Side-chain substitutions in a minibinder against a bacterial methyltransferase

Our target is the methylated-DNA--[protein]-cysteine S-methyltransferase of Schleiferilactobacillus harbinensis, or possibly one domain of it: MLTEYLTTAVHSPWGEFTVITAPQGLVFVGSPGRVGLNEWQQFAPQWRTVAAAPMPSDQAVALQMAFTAYFTGAQHTVQWPLAPFSTGTPQQQQVWQALAAVPYGTTISYTALAARCGLAHAVRAVASAVGKNPLLIVLPCHRIVRQDGSVGQYRAGTAMKQQLITFEHDQLTV

Our starting design is a 75-residue minibinder: MAKYFLFFFRYWKTLGKKDKKRYKRYFHRTFLRKYFGGPPTKAQVASLADDLSALAGEDDDFSDFLSDDDDFDDF

Predicted structure:
């Protein structure tokens, strides 16, 4: 087959994230806990019938290390490659690429993100794309907030979004 | 911050011997040495292990995980 998907659980203070990889890198980072267990197969039509094999232990430990470095503040990113986007429309992928550029420990509004994407006329479409981000944590949709500073929606819940925003901010001011 | 240690300790406990040593070294290099301002002393390890036992509500191998001694991976 052209693509071999692997799955593992990544431990975090919010519970276990289901993470999916292809040979080229990360494909999906789901919501923590039981909600995320089947989330990726329901996330996009092309994944609905695709199976992922258990990730070999040595690779799973390396991936956990990369996430641990982020969760402890030792690194500002999860240092693992991203696979080319295999889901989403070209416009959605454009928004997801722009998410990657939002600096650690900062937030910007949905309107500002839309302007950065050249989609200032389509802020609702941009907000929808942010909500459909396949890579929680790694593509930092938690850094996108409403113009009034309120956190907005987050696939893993608004409490976790606020906690991530606060966590990143605290790493820069300590 | 103690709750973060507990989550990563629980992950570490699930690993086989080789992976326990590898993960512990990585965790020390990327976090614990920065947290303590250098390799942790015996007193620092004991104090944090006590805090984690209190938080978890149980005694466990916290000192083994927190210790910067690579020779103790034989169990």
């Amino acid at each position: 087959m052209l693509t071999e998907y692997l799955t593992t659980a990544v431990h975090s203070p919010w519970g276990e994230f289901t993470v999916i990889t292809a040979p080229q890198g990360l494909v999906f980072v789901g919501s923590p806990g039981r909600v995320g267990l089947n989330e990726w197969q329901q996330f996009a039509p092309q994944w609905r019938t695709v199976a992922a094999a258990p990730m070999p232990s040595d690779q799973a430990v390396a991936l956990q290390m990369a996430f641990t470095a982020y969760f402890t503040g030792a690194q500002h990113t999860v240092q693992w490659p991203l696979a080319p986007f295999s889901t989403g429309t070209p416009q959605q992928q454009q928004v997801w690429q722009a998410l990657a550029a939002v600096p650690y420990g900062t937030t910007i509004s949905y309107t500002a993100l839309a302007a950065r994407c050249g989609l200032a006329h389509a802020v609702r479409a941009v907000a929808s794309a942010v909500g459909k981000n396949p890579l929680l944590i790694v593509l930092p949709c938690h850094r996108i907030v409403r113009q009034d500073g309120s956190v907005g929606q987050y696939r893993a819940g608004t409490a976790m979004k606020q906690q991530l925003i606060t966590f990143e901010h605290d790493q820069l001011t300590v | 911050m103690a709750k973060y240690f507990l989550f990563f300790f629980r992950y570490w406990k699930t690993l086989g011997k080789k992976d326990k040593k590898r993960y512990k070294r990585y965790f020390h290099r990327t976090f614990l040495r920065k947290y303590f301002g250098g390799p942790p002393t015996k007193a620092q390890v004991a104090s944090l292990a006590d805090d984690l036992s209190a938080l978890a509500g149980e005694d466990d191998d916290f000192s083994d995980f927190l210790s910067d001694d690579d020779d103790f991976d034989d169990f």

The site lies along a target helix running from Ser57 to Thr72 and the following loop, which carries Ala74. Alongside are the target's His11 on a strand, Ser12 and Pro13 in a loop, and Phe167 on another helix.

Nothing here has been assayed; every structure and every effect on binding comes from a model. We rank each variant against the baseline, meaning the best design so far.

We begin with F31V, in the binder's second helix. With this substitution, the target is predicted to find the binder a far tighter partner. The starting design has no reliable placement on the target, whereas the variant settles with Val31 against the target's Thr72. Perhaps a compact, branched side chain fits where a phenyl ring is too bulky. F31V enters the baseline.

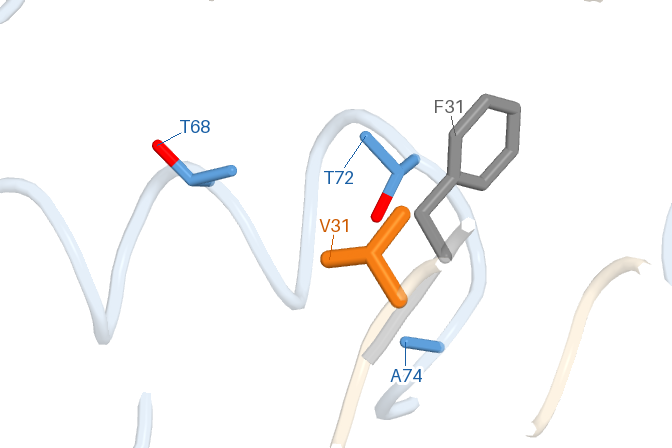
F31V near target Thr68, Thr72 and Ala74, with the old side chain in gray, the new one in orange and target residues in blue. Here and below, any dashes link polar atoms that lie close in one sampled model; the text counts only contacts that most of the models share.

Next is R22V, also in the second helix, and predicted affinity is essentially unchanged. The binder's Arg22 hydrogen-bonds to the backbone of target Asp58 and leans on target Met65. Valine keeps only the Met65 contact, which suggests that the hydrogen bond is dispensable. We keep arginine.

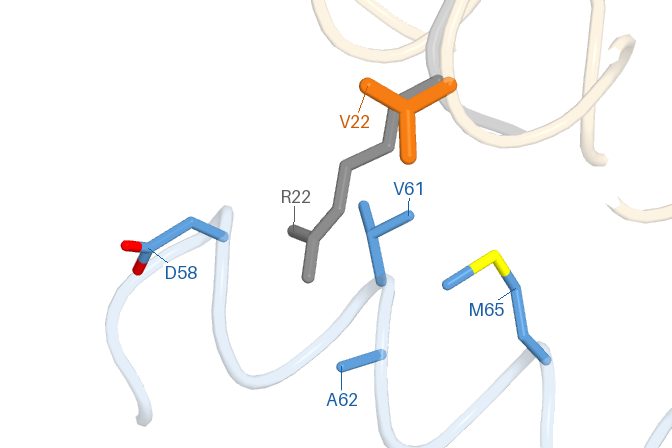
R22V beside target Asp58, Val61, Ala62 and Met65.

After Y4F, Y11R, D19S and F27I together, the binder is expected to hold on far more loosely than the baseline does. In the baseline's first helix, Tyr4 touches target Pro13 and Phe167, and Tyr11 touches target His11 and Gln64. In its second, Asp19 hydrogen-bonds to target Ser57 and meets target Val61, while Phe27 rests on target Thr68. The variant cannot be placed with confidence, and we cannot single out a cause.

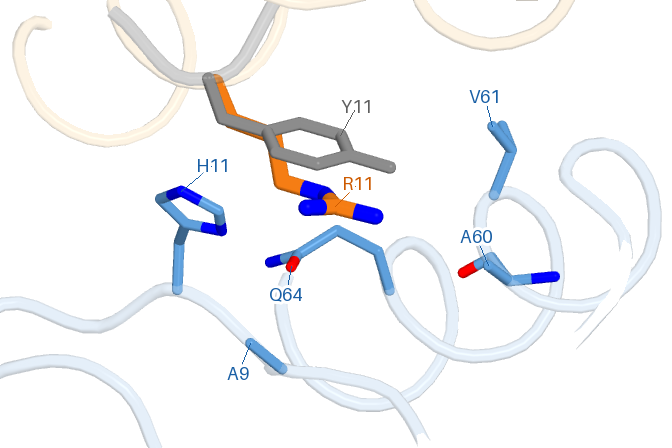
Y11R laid onto the baseline's pose, near target His11, Val61 and Gln64.

If we make Y11F alone, the target is predicted to find a much looser partner. Phenylalanine still lies against the target's His11 and Gln64, so the contacts do not explain the drop. Only the hydroxyl is gone, and we can infer that it matters beside these polar residues. Tyrosine stays.

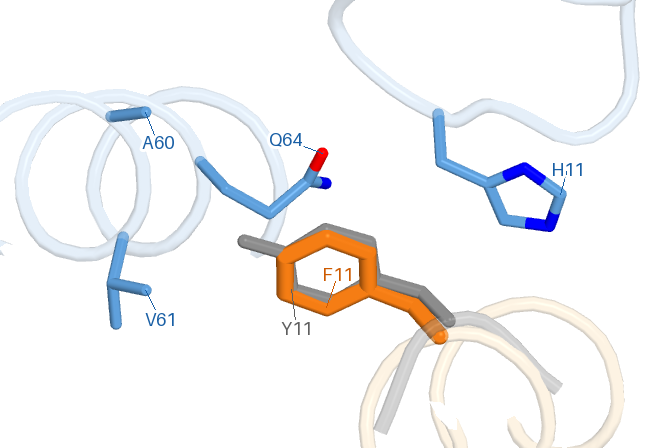
Y11F beside target His11, Ala60, Val61 and Gln64.

With R22M, computed affinity is reduced. Methionine gives up the hydrogen bond to target Asp58 and lies against target Val61 and Met65. Valine loses that same bond at no apparent cost, so the reason for this decline is unclear.

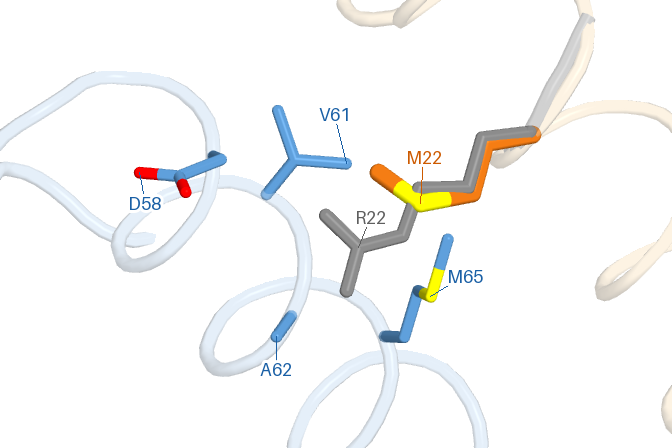
R22M beside target Asp58, Val61 and Met65.

Now take F5M, L15S, R22E and V31L together. The modelled hold is far looser than the baseline's, and no convincing arrangement emerges. In the baseline, the binder's Phe5 and Val31 both touch target Thr72, its loop residue Leu15 grazes target Val61, and its Arg22 bonds to target Asp58. Glutamate might be repelled by that aspartate, or leucine might crowd position 31, but this variant isolates neither effect.

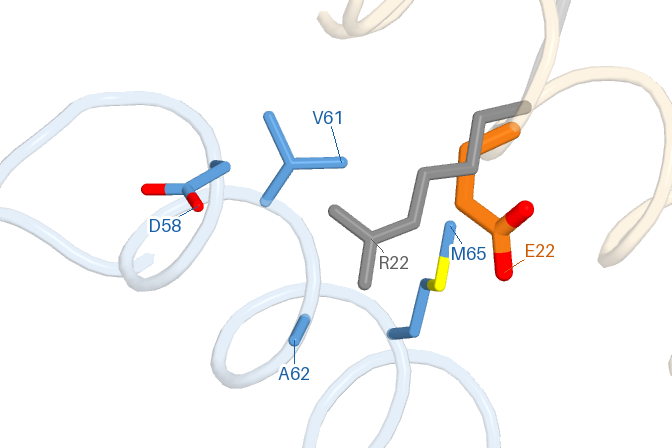
R22E laid onto the baseline's pose, near target Asp58, Val61 and Met65.

Put K34L into the second helix, and the binder is predicted to become a far looser partner. Its Lys34 rests on Ala74 in the target's loop; with leucine, the whole placement becomes uncertain. A wholly nonpolar side chain may be a poor match for this end of the site.

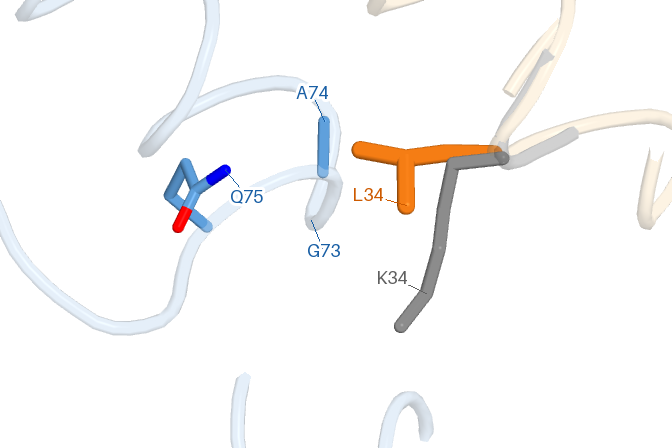
K34L laid onto the baseline's pose, near target Gly73, Ala74 and Gln75.

Predicted affinity after V31N is sharply reduced. The binder's valine sits against target Thr72, while the asparagine variant has no dependable docking position. The two side chains are similar in size, so the likely problem is a polar amide where nonpolar packing is preferred.

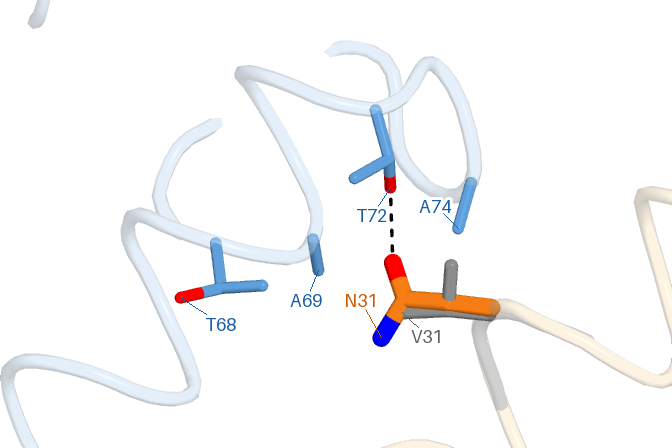
V31N beside target Thr68, Ala69, Thr72 and Ala74.

After K34T, the binder is expected to hold on about as tightly as the baseline does. Threonine preserves the contact with target Ala74. Elsewhere, the binder's Arg22 adds packing against target Asp58 and Val61, and its Met1 leaves target Thr72. Position 34 apparently can do without a positive charge, but with no gain, lysine stays.

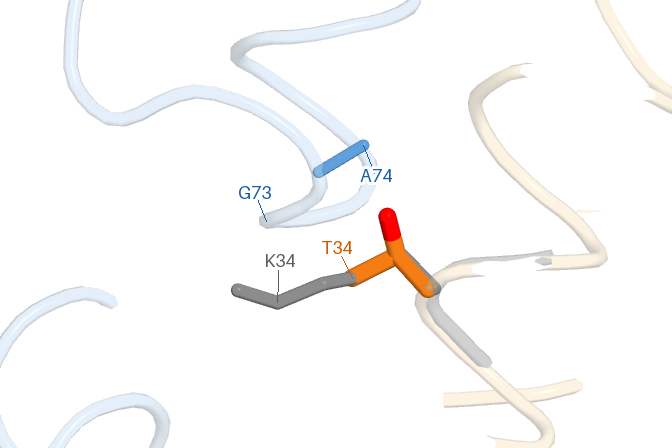
K34T beside target Gly73 and Ala74.

If Y11V goes into the first helix, the target is predicted to find a much weaker partner. The model no longer settles on a bound arrangement. Valine is probably too short to cover the target's His11 and Gln64 as tyrosine does, and it has no hydroxyl.

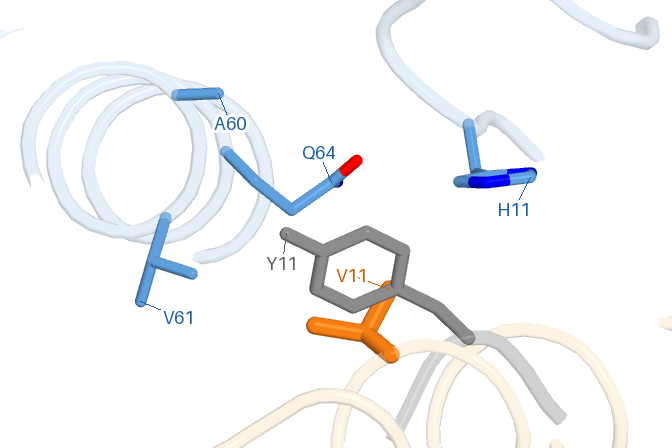
Y11V beside target His11, Ala60, Val61 and Gln64.

With Y11L, computed affinity falls steeply. Leucine reaches farther than valine, yet tyrosine's packing on target His11 and Gln64 again gives way to an uncertain placement. Taken with the phenylalanine result, this suggests that hydrophobic bulk is insufficient and that the position prefers the complete phenol group.

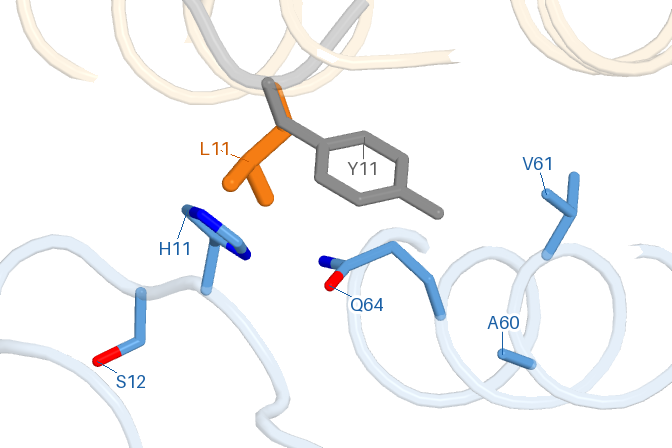
Y11L laid onto the baseline's pose, near target His11, Ser12 and Gln64.

After Y23H, in the second helix, the modelled grip is far looser than the baseline's. The binder's Tyr23 spans target Val61, Met65 and Thr68 and hydrogen-bonds to that threonine. With histidine, no trustworthy complex appears. Its smaller, more polar ring plausibly suits this largely nonpolar patch less well.

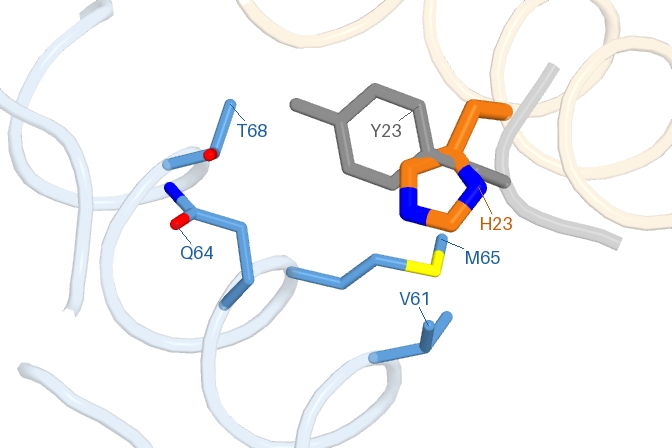
Y23H beside target Val61, Gln64, Met65 and Thr68.

Make F5S in the first helix, and the target is predicted to gain a tighter partner. The binder's Phe5 touches target Thr72, whereas serine makes no lasting contact. Meanwhile, binder Phe7 picks up target His11, binder Met1 leaves target Thr72, and binder Phe8 leaves target Ser12. Removing the ring may let the helix seat more comfortably. F5S joins F31V in the baseline.

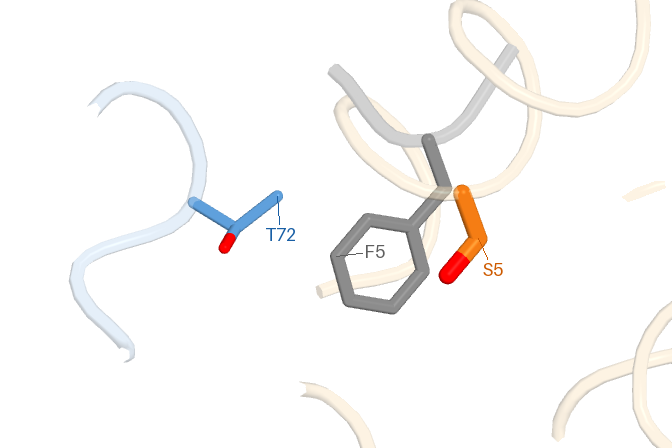
F5S beside target Thr72.

Predicted affinity after Y4H is reduced. In this baseline, the binder's Tyr4 lies against target Thr72 and Phe167. Histidine keeps Phe167, trades Thr72 for target Pro13, and hydrogen-bonds to the backbone of target Phe71. Binder Phe8 also gains target Ser12 and Pro13. The larger tyrosine ring may be worth more than these additions, and we keep it.

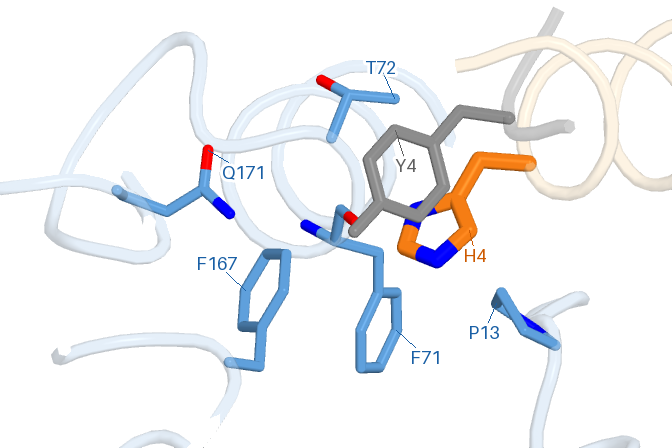
Y4H beside target Pro13, Phe71, Thr72 and Phe167.

After F8Q, also in the first helix, the binder is expected to hold on far more loosely than the baseline does. Its Phe8 covers target Thr68, Phe71 and Thr72, of which glutamine retains only Thr68. Binder Phe7 moves onto target Thr68 and Phe71, while binder Tyr23 and Phe27 lose Thr68, and Tyr23 picks up target Gln64. A polar amide here seems to disturb the packing of both helices.

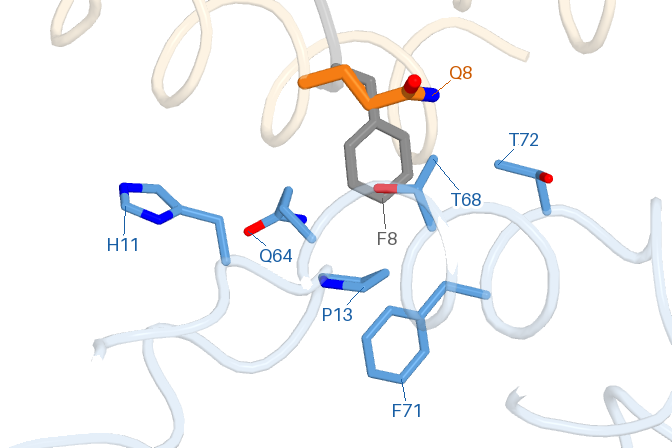
F8Q beside target Thr68, Phe71 and Thr72.

If we introduce K34N, the target is predicted to find a looser partner. Asparagine still meets target Ala74, and binder Phe8 gains target Ser12. These contacts offer no clear reason for the decline, and the baseline stands.

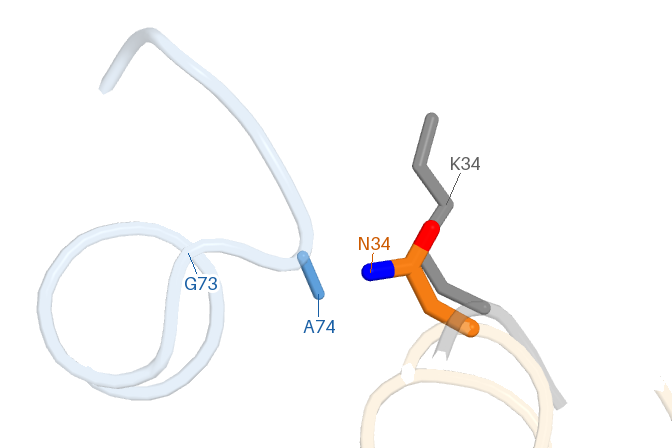
K34N beside target Gly73 and Ala74.

With F8A, Y23F, Y26F and A49E together, computed affinity improves. The binder's Ala8 only brushes target Thr68, and its neighbor Phe7 takes over target Thr68, Phe71 and Thr72. Binder Phe23 keeps packing against target Met65 and Thr68, but loses its hydrogen bond and its contact with target Val61. Binder Phe26 exchanges tyrosine's bond to the backbone of target Met65 for broader packing across Met65, Thr68 and Ala69. Position 49, in the binder's third helix, has no stable contact before or after.

Better nonpolar coverage may outweigh the lost hydrogen bonds, though no single substitution can take the credit. All four enter the baseline.

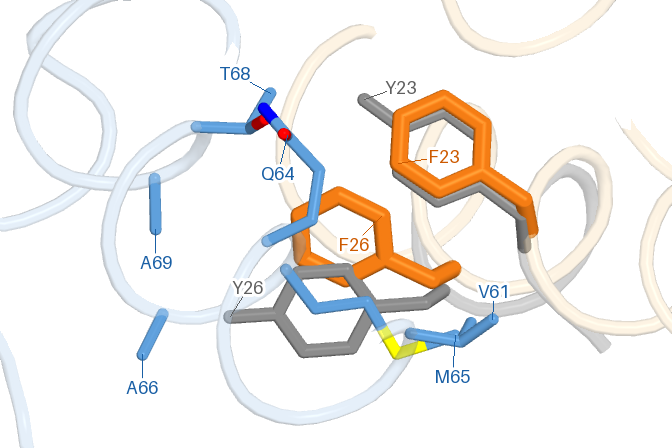
Y23F and Y26F beside target Val61, Met65, Thr68 and Ala69.

After F7Y, L15I, D19N and F23G together, the predicted hold is far looser than the baseline's, and the binder has no well-defined position. In the baseline, its Phe7 bridges target His11, Ser12 and Pro13 to target Thr68, Phe71 and Thr72. Binder Asp19 and, faintly, Leu15 touch target Val61, while binder Phe23 covers target Met65 and Thr68. A hydroxyl may be hard to accommodate at position 7, and glycine both removes a ring and tends to destabilize helices, but we cannot separate these effects.

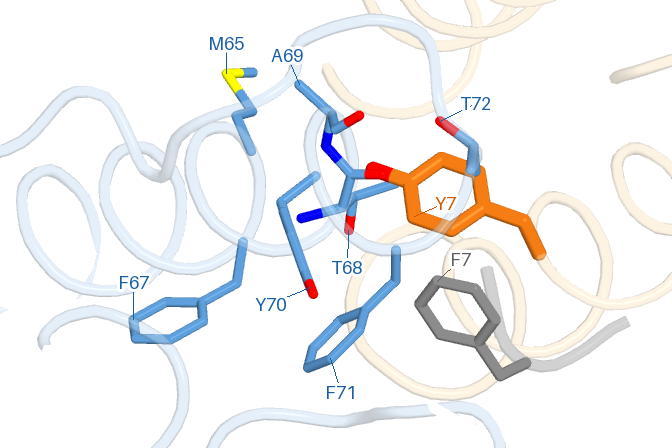
F7Y laid onto the baseline's pose, near target Thr68, Phe71 and Thr72.

The best design of the series therefore carries F5S, F8A, Y23F, Y26F, F31V and A49E. It has a confidently modelled interface and ranks far above the start in predicted binding.

Here is its sequence: MAKYSLFAFRYWKTLGKKDKKRFKRFFHRTVLRKYFGGPPTKAQVASLEDDLSALAGEDDDFSDFLSDDDDFDDF

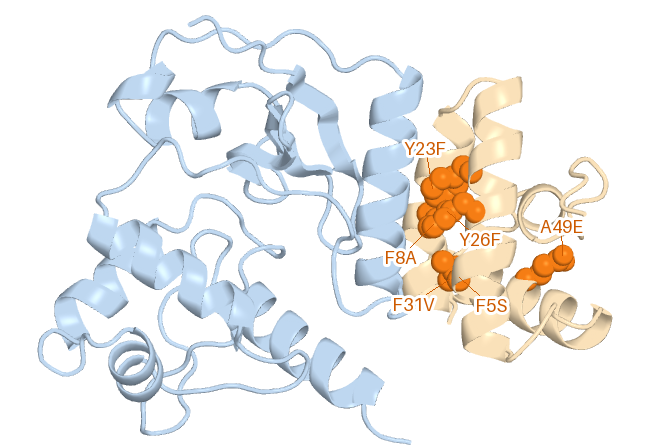
The whole final complex, with the target in pale blue, the binder in pale orange and side chains that differ from the start as orange spheres.

So what does this target want? The predictions favor aromatic, nonpolar cover for its helix, supplied by the binder's Phe23, Phe26 and Phe27 around target Met65, Thr68 and Ala69, with binder Phe7 bridging across to target His11. Support for those particular rings comes mostly from contacts and grouped substitutions. Single substitutions make a firmer case for three binder residues: Tyr11 against target His11 and Gln64, the compact Val31 against target Thr72, and Tyr4 against target Phe167.

At the ends of the site, the predictions accept arginine or valine at binder position 22 and lysine or threonine at 34. They prefer serine to phenylalanine at 5, and accept alanine at 8 in a design where Phe7 fills in. They disfavor phenylalanine, valine or leucine at 11, phenylalanine or asparagine at 31, glutamine at 8, histidine at 4 or 23, methionine at 22, and leucine or asparagine at 34. Over the middle of this site, they appear to reward well-fitted nonpolar packing more than extra hydrogen bonds.